The protein targeted here is a YgiT-type zinc finger domain-containing protein from bacteria, and the binder is a 74-residue minibinder. The site poses a mixed chemical problem: greasy patches lie right beside acidic and basic side chains, so a binder must bury nonpolar surface without stranding a charge. No laboratory test stands behind this: the structures are computed, and so is every effect on binding.

Target sequence: MICPNCDQNSAHIEKTTQSLKVFGKEEYILIQDIPVTKCDSCHETLFDAQVVKQLDEYRKNPNLAEEKPIRVARFPKVA

Starting binder sequence: GARLLRVRFEDGRLRVLLDEDADDLAEARRSFDRVARFLRRWARKNDAVVEQDGDEIVVTPPAGKELFVPAVNF

Predicted starting complex, target first:
């Protein structure tokens, strides 16, 4: 596809993962399989507007995301 | 990472704002400048309206044009 940044026919869709901070909380949600346009010529990585809108919806309403347990660790203190 | 910019798409317009609550304001500033440069260049190529006022940039794409933004943490 044509890259929106450099106009070369060298862009393609990849998937990426992003953690988003929920509005007004110290809470994060993990969004997987986000489509991103990646260009092999200029190396730019881009979201289209529909993706941006969906990410904003998740931040406003984290209940749209599935609850899953996660493992949490603290980095040990080094003497 | 940490959130750097606020991005909204409403009323057919893309709004990108510097996030004043960002943990790293210097990185947020650099990210905003990169995004704004991209959006101004994109707007020139696509005959779109672009408005910038300090730490906010708003782009109105022409009908039928798909708008893109550099992938930064929102």
């Amino acid at each position: 596809m044509i890259c929106p940044n450099c106009d070369q026919n060298s862009a393609h869709i990849e998937k990426t993962t992003q953690s988003l901070k929920v509005f007004g909380k110290e809470e994060y949600i993990l969004i997987q399989d986000i489509p991103v346009t990646k260009c092999d010529s200029c190396h730019e990585t881009l979201f289209d507007a529909q993706v941006v809108k969906q990410l904003d919806e998740y931040r406003k309403n984290p209940n749209l995301a599935e609850e899953k347990p996660i493992r949490v660790a603290r980095f040990p203190k080094v003497a | 990472g940490a959130r750097l910019l606020r991005v909204r798409f409403e009323d057919g317009r893309l709004r990108v704002l510097l996030d004043e609550d960002a943990d790293d304001l210097a990185e947020a500033r650099r990210s905003f400048d990169r995004v704004a440069r991209f959006l101004r260049r994109w707007a020139r190529k696509n005959d779109a309206v672009v408005e910038q006022d300090g730490d906010e940039i708003v782009v109105t794409p022409p009908a039928g044009k798909e708008l893109f933004v550099p992938a930064v943490n929102f």

The target offers nonpolar Leu46, Phe47, Ala49 and Val52, with Glu44, Asp48, Lys53, Asp56 and Arg59 close by. A loop adds Pro4, Asn5 and Asp7. The binder meets this surface with its first two strands, its long helix and its C-terminal segment. Each candidate below is compared with the current lead, which at first is the starting design.

Candidate 1: position 8

Problem: In the binder's first strand, arginine 8 to serine swaps a long, charged side chain for a small polar one. Does the interface miss the charge?

Solution: The candidate scores above the starting design and becomes the current lead. The binder's Arg8 only grazes the target's Asp56; Ser8 makes similarly slight contact with Val52 and Asp56. Elsewhere, the binder's Phe38 loses its packing on Pro4. These contacts do not explain the gain.

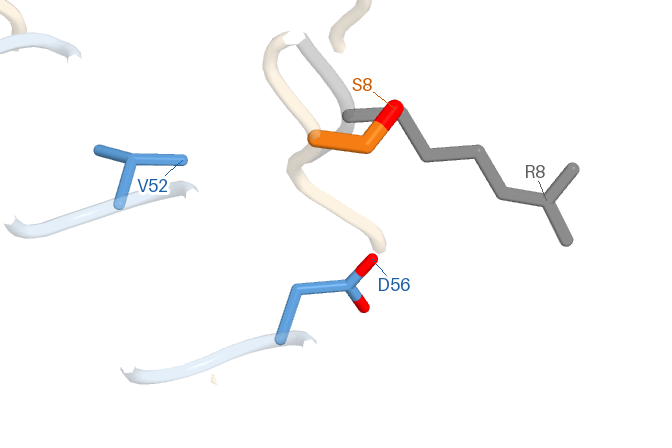
Arginine 8 to serine, with the old side chain in gray, the new one in orange and the target's Val52 and Asp56 in blue. Here and below, any dashes link polar atoms that lie close in one sampled model; the description keeps to bonds found in a majority of the models.

Candidate 2: positions 3 and 70

Problem: Two mutations come together near the binder's ends: arginine 3 to isoleucine, in a loop, and proline 70 to glutamate, in the last strand. Can these sites trade character?

Solution: Predicted binding is greatly reduced, so the current lead stays. The binder's Arg3 sits near the target's like-charged Arg59, while Pro70 packs against Leu46. With both replaced, the model finds no binding arrangement it trusts. Glutamate's charge probably suits nonpolar Leu46 poorly, though the pair cannot be separated.

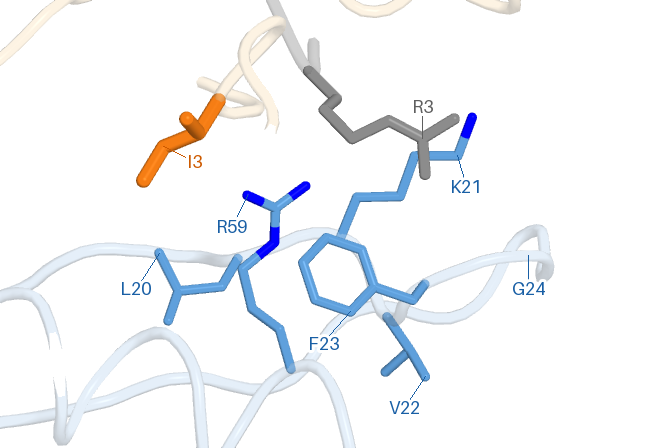
Arginine 3 to isoleucine, near the target's Leu20 to Gly24 stretch and Arg59.

Candidate 3: positions 7 and 66

Problem: Valine 7 to alanine trims a side chain in the first strand, and glutamate 66 to leucine removes a charge from the loop before the last strand. What does the pair do?

Solution: The candidate is superior by the score and is the new current lead. Val7 packs on the target's Val52, whereas Ala7 touches Val52 and Asp56 only lightly. Glu66 lies against like-charged Asp48; Leu66 keeps that packing without the charge, which may help. The binder's Phe9 also gains Lys53, Leu14 gains Val52 and Asn73 gains a hydrogen bond to Gln18, while Phe74 loses Leu55. The credit cannot be divided.

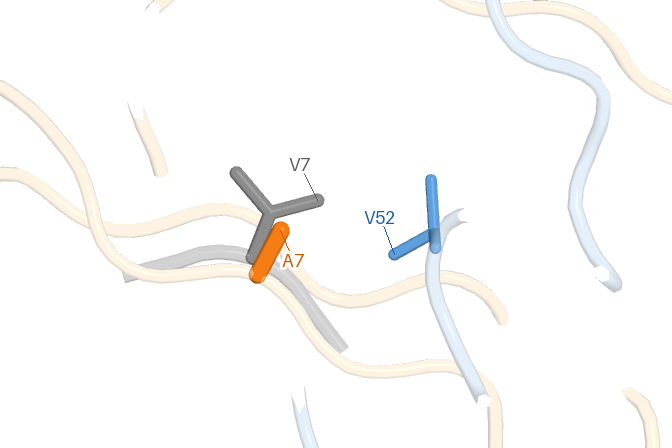
Valine 7 to alanine, beside the target's Val52.

Candidate 4: positions 6 and 7

Problem: Arginine 6 to lysine keeps a positive charge in the first strand, and alanine 7 to valine restores the original residue next door. Is the larger side chain welcome now?

Solution: The candidate is less likely to bind, by the model, and is set aside. Arg6 packs on the target's Phe23, but Lys6 holds no lasting contact. Val7 regains Val52, and the binder's Phe9, Phe38 and Phe74 gain Val52, Pro4 and Leu55. Against that, Leu14 loses Val52, Lys45 its hydrogen bond to the backbone of Asn5, and Val69 its packing on Phe47. Those losses may outweigh the gains.

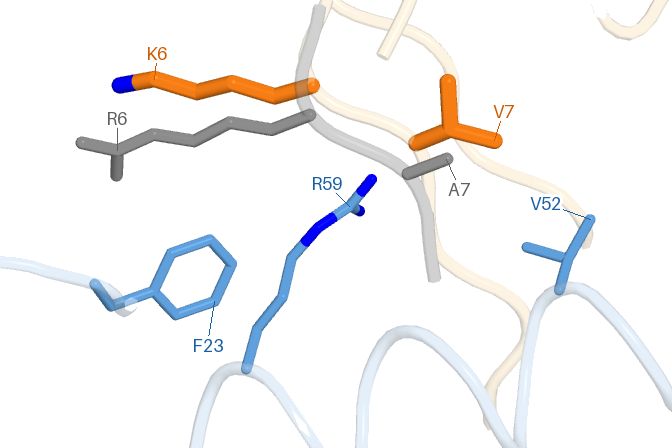
Alanine 7 to valine and arginine 6 to lysine, with the target's Phe23, Val52 and Arg59.

Candidate 5: positions 34 and 67

Problem: Arginine 34 to lysine preserves charge on the helix, while leucine 67 to phenylalanine enlarges a nonpolar side chain in the C-terminal loop. Does more bulk buy more contact?

Solution: Predicted affinity falls sharply, and the current lead is kept. Locally little is lost: Lys34 retains the salt bridge with the target's Glu44, and Phe67 keeps its backbone pairing with Ala49 and packs on it. Farther off, the binder's Lys45 loses hydrogen bonds to the backbones of Pro4 and Asn5, and Leu66 loses Asp48. Phenylalanine's size may disturb its surroundings, but the mutations are not isolated.

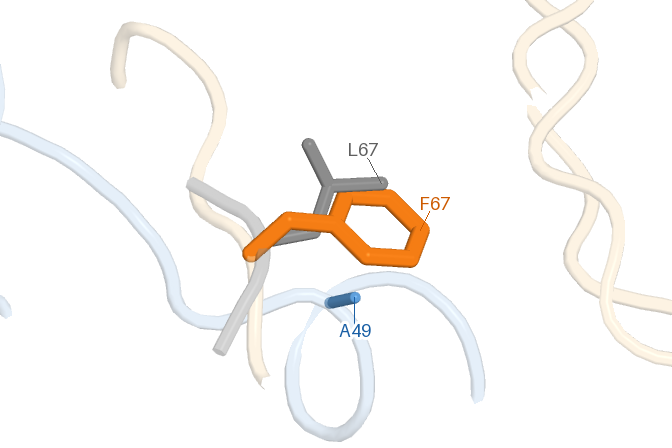
Leucine 67 to phenylalanine, against the target's Ala49.

Candidate 6: position 40

Problem: On the helix, arginine 40 to leucine replaces a charged side chain with a nonpolar one. Does the target notice?

Solution: Predicted binding is essentially unchanged, so the current lead stands. Neither Arg40 nor Leu40 has a steady target contact, which probably explains the small effect. Elsewhere the binder's Arg3 gains packing on Arg59, and Lys45 loses its hydrogen bond to the backbone of Asn5.

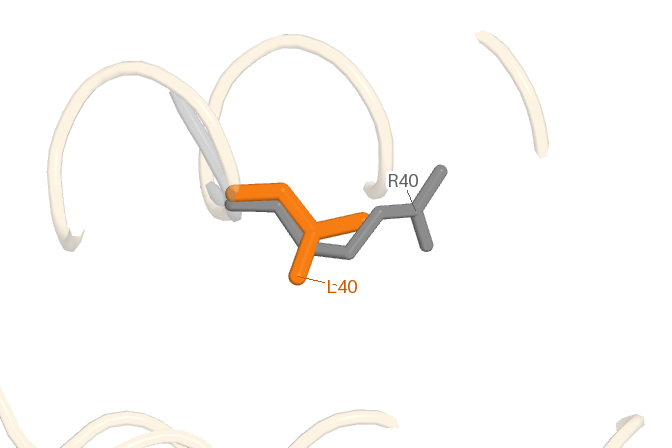
Arginine 40 to leucine, with no target residue close enough to be drawn.

Candidate 7: position 20

Problem: Glutamate 20 to alanine removes a negative charge from a binder loop. Is that charge doing any work?

Solution: The score barely moves, and the current lead is retained. Neither side chain steadily touches the target, and no other contact changes. The charge is probably too remote to matter much here.

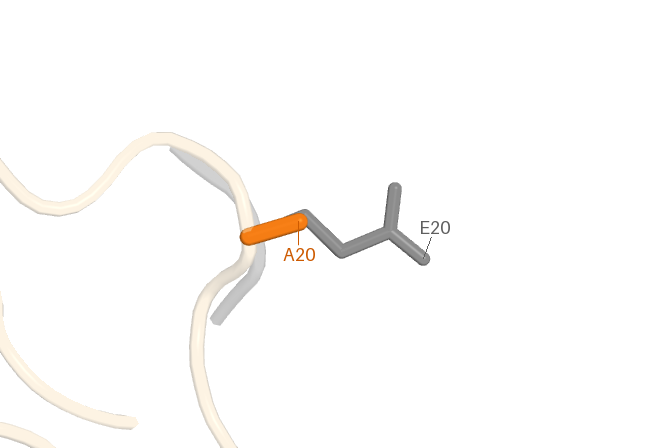
Glutamate 20 to alanine, with no target residue close enough to be drawn.

Candidate 8: positions 6, 19 and 68

Problem: Three mutations arrive together: arginine 6 to phenylalanine in the first strand, aspartate 19 to asparagine in a loop, and phenylalanine 68 to arginine in the last strand. Does position 68 prefer a ring or a charge?

Solution: The candidate is more likely to bind, by the model, and takes over as the current lead. Phe68 packs on the target's Pro4, Leu46 and Asp48. Arg68 packs on Leu46, Phe47 and Asp48, forms a salt bridge with Asp48 and hydrogen-bonds to Thr37. Its positive charge plausibly suits Asp48. Phe6 gives up the packing on Phe23, and position 19 has no steady contact before or after. The binder's Glu10 gains a salt bridge with Lys53, though near like-charged Glu57, and Arg3 gains Arg59. Lys45 loses its bonds to the backbones of Pro4 and Asn5, and Val69 loses Phe47. The three mutations share the credit.

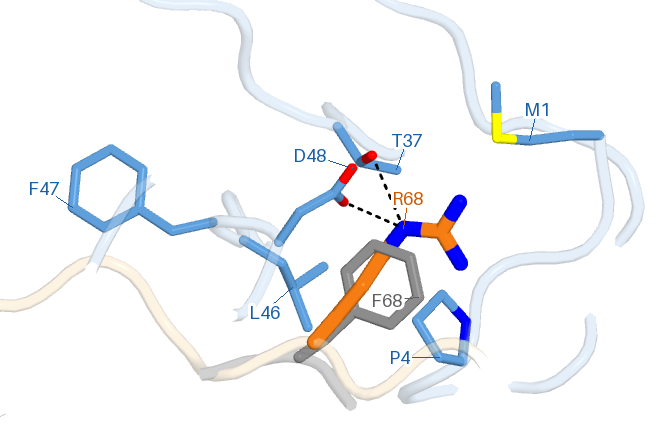
Phenylalanine 68 to arginine, among the target's Met1, Pro4, Thr37, Leu46, Phe47 and Asp48.

Candidate 9: positions 14, 45 and 68

Problem: Leucine 14 to phenylalanine enlarges a second-strand residue, lysine 45 to glutamine removes a helix charge, and arginine 68 to tyrosine brings back a ring. Can aromatic surface replace charge?

Solution: The candidate scores far below the current lead, which remains. Phe14 keeps the target's Val52 and adds Ala49; the binder's Val69 and Phe74 gain Phe47 and Val52. But Gln45 loses the salt bridge with Asp7, and Tyr68 loses those to Asp48 and Thr37 while packing on Pro4, Leu46 and Asp48. Glu10 also drops Lys53, and Pro70 drops Glu44. Losing two positive charges near acidic residues is a likely cost.

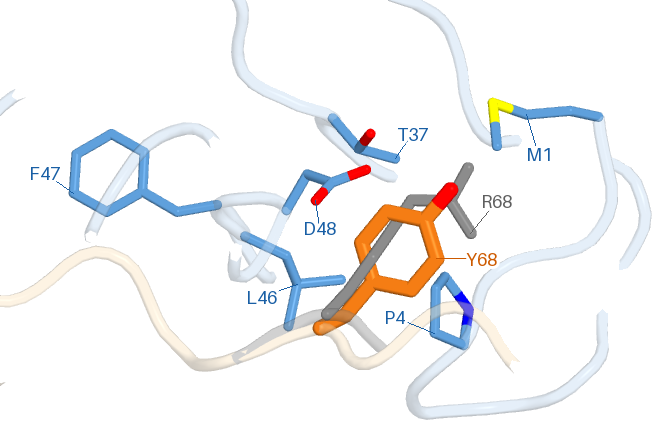
Arginine 68 to tyrosine, among the target's Met1, Pro4, Thr37, Leu46, Phe47 and Asp48.

Candidate 10: positions 41 and 71

Problem: Arginine 41 to asparagine shortens a helix side chain, and alanine 71 to tyrosine adds a large ring near the C-terminus. Is there room for it?

Solution: This one is inferior by the score, and the current lead holds. Arg41 hydrogen-bonds to the backbone of the target's Asn5; Asn41 has no steady contact. Tyr71 keeps the backbone pairing with Thr45 but loses Ala71's packing on Thr45, Leu46 and Phe47. Tyrosine may be too large here, though the two effects are mixed.

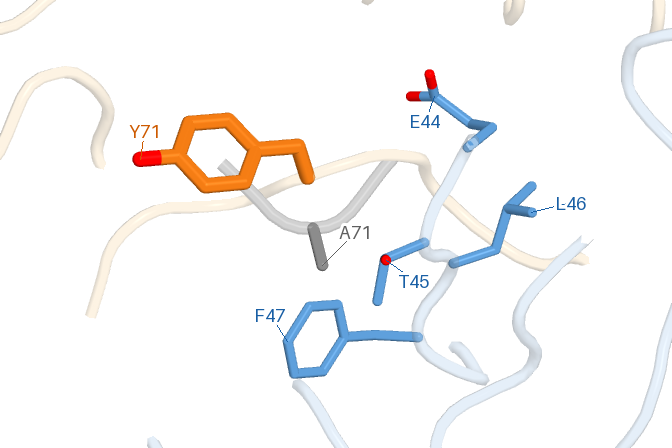
Alanine 71 to tyrosine, beside the target's Glu44, Thr45, Leu46 and Phe47.

Candidate 11: positions 7, 41 and 71

Problem: Alanine 7 to glycine, arginine 41 to proline and alanine 71 to glycine shrink three side chains on the first strand, helix and C-terminal loop. Is less enough?

Solution: Predicted affinity drops steeply, and the mutations are not carried forward. Ala7 has only slight contacts to lose, but Arg41 bonds to the target's Asn5 backbone and Ala71 packs on Thr45, Leu46 and Phe47. The model cannot settle on a pose for the replacement. Proline lacks arginine's charged, polar side chain, one possible cause among three changes.

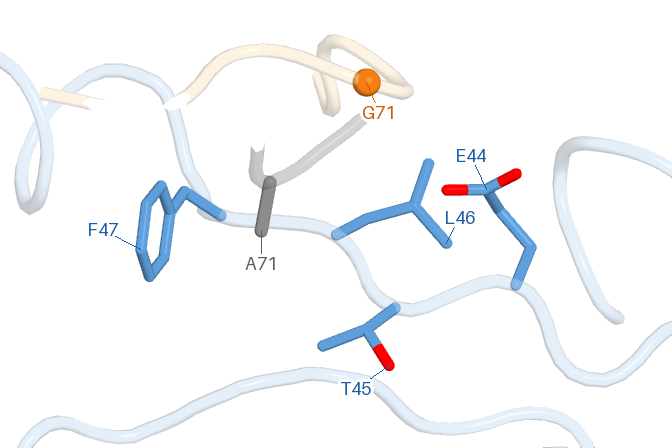
Alanine 71 to glycine, laid onto the earlier design's pose beside the target's Glu44, Thr45, Leu46 and Phe47.

Candidate 12: positions 9, 14 and 38

Problem: Phenylalanine 9 to glutamine and leucine 14 to glutamate bring polarity to the first two strands, while phenylalanine 38 to isoleucine keeps the helix nonpolar but removes a ring. Can the interface absorb this?

Solution: By the model, binding is much less likely, so the current lead stays. Phe9 packs on the target's Ala49, Gln50 and Lys53, Leu14 on Val52, and Phe38 on Pro4, Asn5 and Leu46. With all three altered, no dependable pose emerges. Polar groups probably suit the nonpolar contacts badly; isoleucine's own share is unknown.

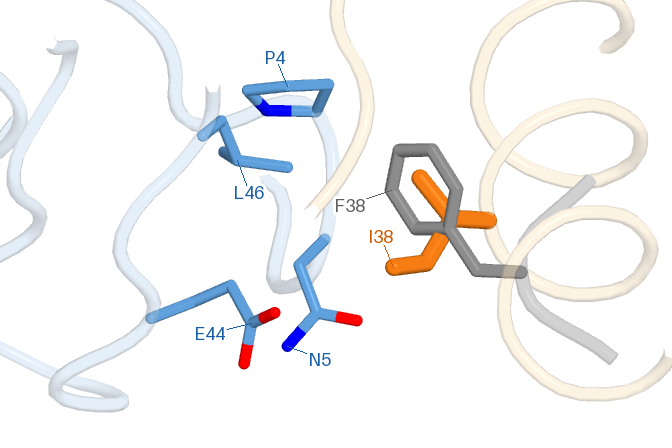
Phenylalanine 38 to isoleucine, near the target's Pro4, Asn5, Glu44 and Leu46.

Candidate 13: positions 7 and 38

Problem: Alanine 7 to lysine adds a charge to the first strand, and phenylalanine 38 to asparagine puts a polar group on the helix. Would the acidic neighborhood reward them?

Solution: Predicted binding is strongly reduced, and the current lead is unaltered. Ala7 lightly touches the target's Val52 and Asp56, while Phe38 packs on Pro4, Asn5 and Leu46. The altered binder has no reliable predicted placement. Asparagine probably cannot replace phenylalanine's nonpolar surface, but lysine may contribute too.

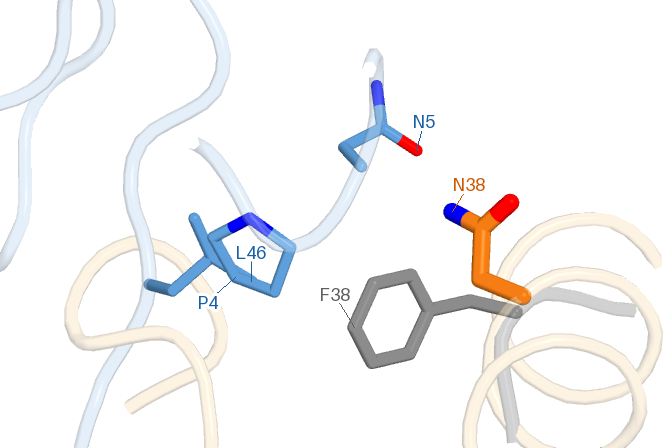
Phenylalanine 38 to asparagine, laid onto the earlier design's pose near the target's Pro4, Asn5 and Leu46.

Candidate 14: positions 67 and 71

Problem: Leucine 67 to alanine and alanine 71 to leucine exchange a large and a small residue across the C-terminal segment. Does the order matter?

Solution: The candidate falls far short of the current lead by the score and is dropped. Ala67 pairs through its backbone with the target's Ala49 and Gln50, and packs on Gln50 rather than Ala49. Leu71 moves its backbone pairing from Thr45 to Phe47 and its packing to Ala49 and Val52. The binder's Arg3 gains Phe23, but Glu10 loses Lys53, Leu14 loses Val52 and Arg68 loses Thr37. The exchanged sizes may favor this shifted arrangement.

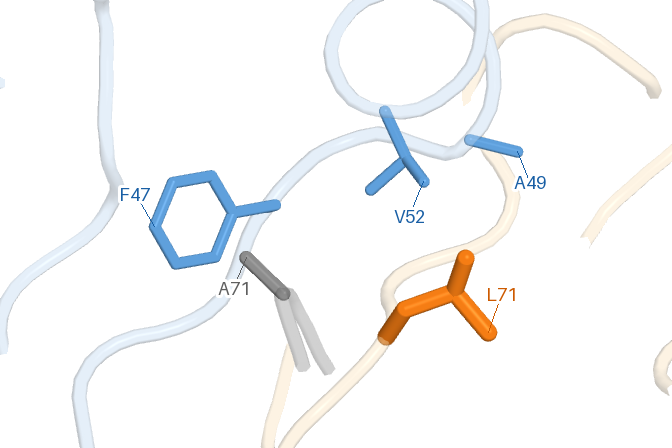
Alanine 71 to leucine, with the old binder laid onto the new pose near the target's Phe47, Ala49 and Val52.

Candidate 15: positions 9, 41 and 71

Problem: Phenylalanine 9 to glutamate introduces a charge in the first strand, arginine 41 to lysine conserves one on the helix, and alanine 71 to leucine adds bulk near the C-terminus. Can a new charge pay its way?

Solution: Predicted affinity falls by a large margin, and the current lead survives. Glu9 gains a salt bridge with the target's Lys53 and still packs on Ala49 and Lys53, but loses Gln50. Glu10 loses its own salt bridge with Lys53, along with its like-charge closeness to Asp56 and Glu57. Lys41 keeps the bond to Asn5's backbone; Leu71 packs only on Phe47 and loses the backbone pairing with Thr45. The new charge pair may merely replace the old one.

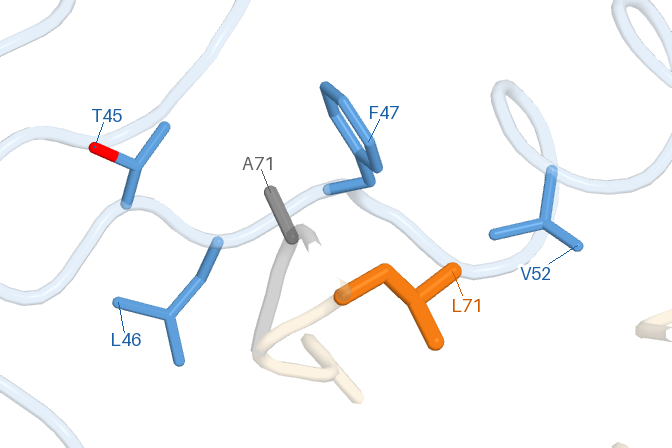
Alanine 71 to leucine, near the target's Thr45, Leu46, Phe47 and Val52.

Candidate 16: positions 9 and 38

Problem: Phenylalanine 9 to tyrosine keeps the ring in the first strand but adds a hydroxyl, and phenylalanine 38 to aspartate puts a negative charge on the helix. Are both tolerable?

Solution: The candidate scores much lower, leaving the current lead in place. Phe9 packs on the target's Ala49, Gln50 and Lys53, and Phe38 on Pro4, Asn5 and Leu46. No trustworthy pose replaces these contacts. Aspartate's charge is probably a poor match for Pro4 and Leu46; tyrosine's effect cannot be isolated.

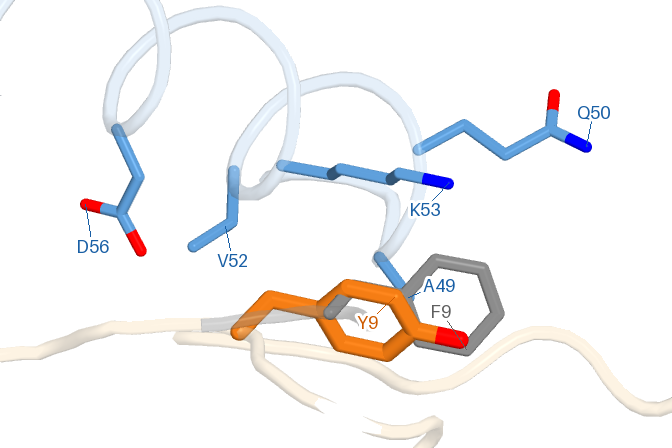
Phenylalanine 9 to tyrosine, near the target's Ala49, Gln50, Val52, Lys53 and Asp56.

Candidate 17: position 67

Problem: Leucine 67 to proline, alone this time, changes the C-terminal loop while keeping it nonpolar. Is a nonpolar residue all this position needs?

Solution: The candidate scores below the current lead, which stays. Pro67 preserves both the backbone pairing with the target's Ala49 and the packing on it. The binder's Pro70 gains Leu46, while Arg68 loses its hydrogen bond to Thr37. That lost polar contact may contribute, but the contacts do not fully explain the drop.

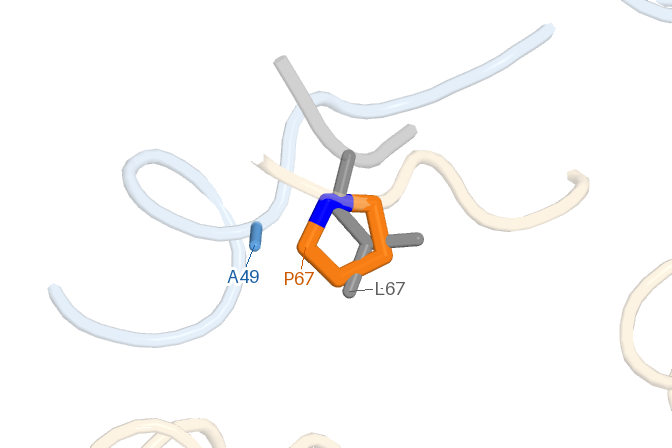
Leucine 67 to proline, against the target's Ala49.

The best design overall is candidate 8, with Phe6, Ala7, Ser8, Asn19, Leu66 and Arg68 in place of the starting residues. It scores far above the starting design, and its computed interface is confident.

Final binder sequence: GARLLFASFEDGRLRVLLNEDADDLAEARRSFDRVARFLRRWARKNDAVVEQDGDEIVVTPPAGKLLRVPAVNF

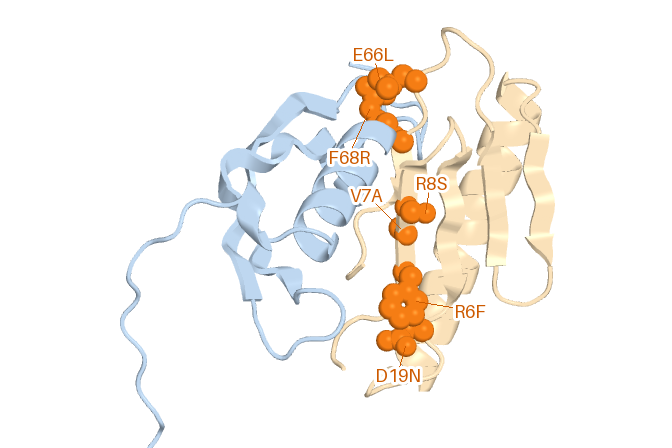
The whole final complex, with the target in pale blue, the binder in pale orange and the side chains that differ from the start as orange spheres.

What this target wants from a binder

The predictions favor nonpolar side chains at binder positions 9, 14 and 38, facing the target's Ala49, Val52, Pro4 and Leu46. Phenylalanine serves at 9 and 38, leucine at 14. Every replacement tried there scores far worse, but always alongside other mutations.

Around this core, positive charge appears useful near acidic residues: Arg34 by Glu44, Lys45 by Asp7 and Arg68 by Asp48. Arg41 instead reaches the backbone of Asn5. Keeping a charge is no guarantee, since candidates with lysine at 34 or 41 also fall far behind, in combination with other changes.

In the C-terminal segment, the predictions favor leucine at 67 and small alanine at 71. Proline alone at 67 lowers the score; glycine, leucine and tyrosine at 71 all appear in weaker combinations. Alanine at 7 and leucine at 66 belong to the best design, though their separate effects are unknown. Serine at 8 is favored on its own.

Avoid placing polar or charged groups against the nonpolar patches, or a negative charge beside Asp48. Expect little from changes at 20 or 40, which lie away from the target. Above all, weigh the whole interface: several candidates gain a local contact and still lose predicted affinity.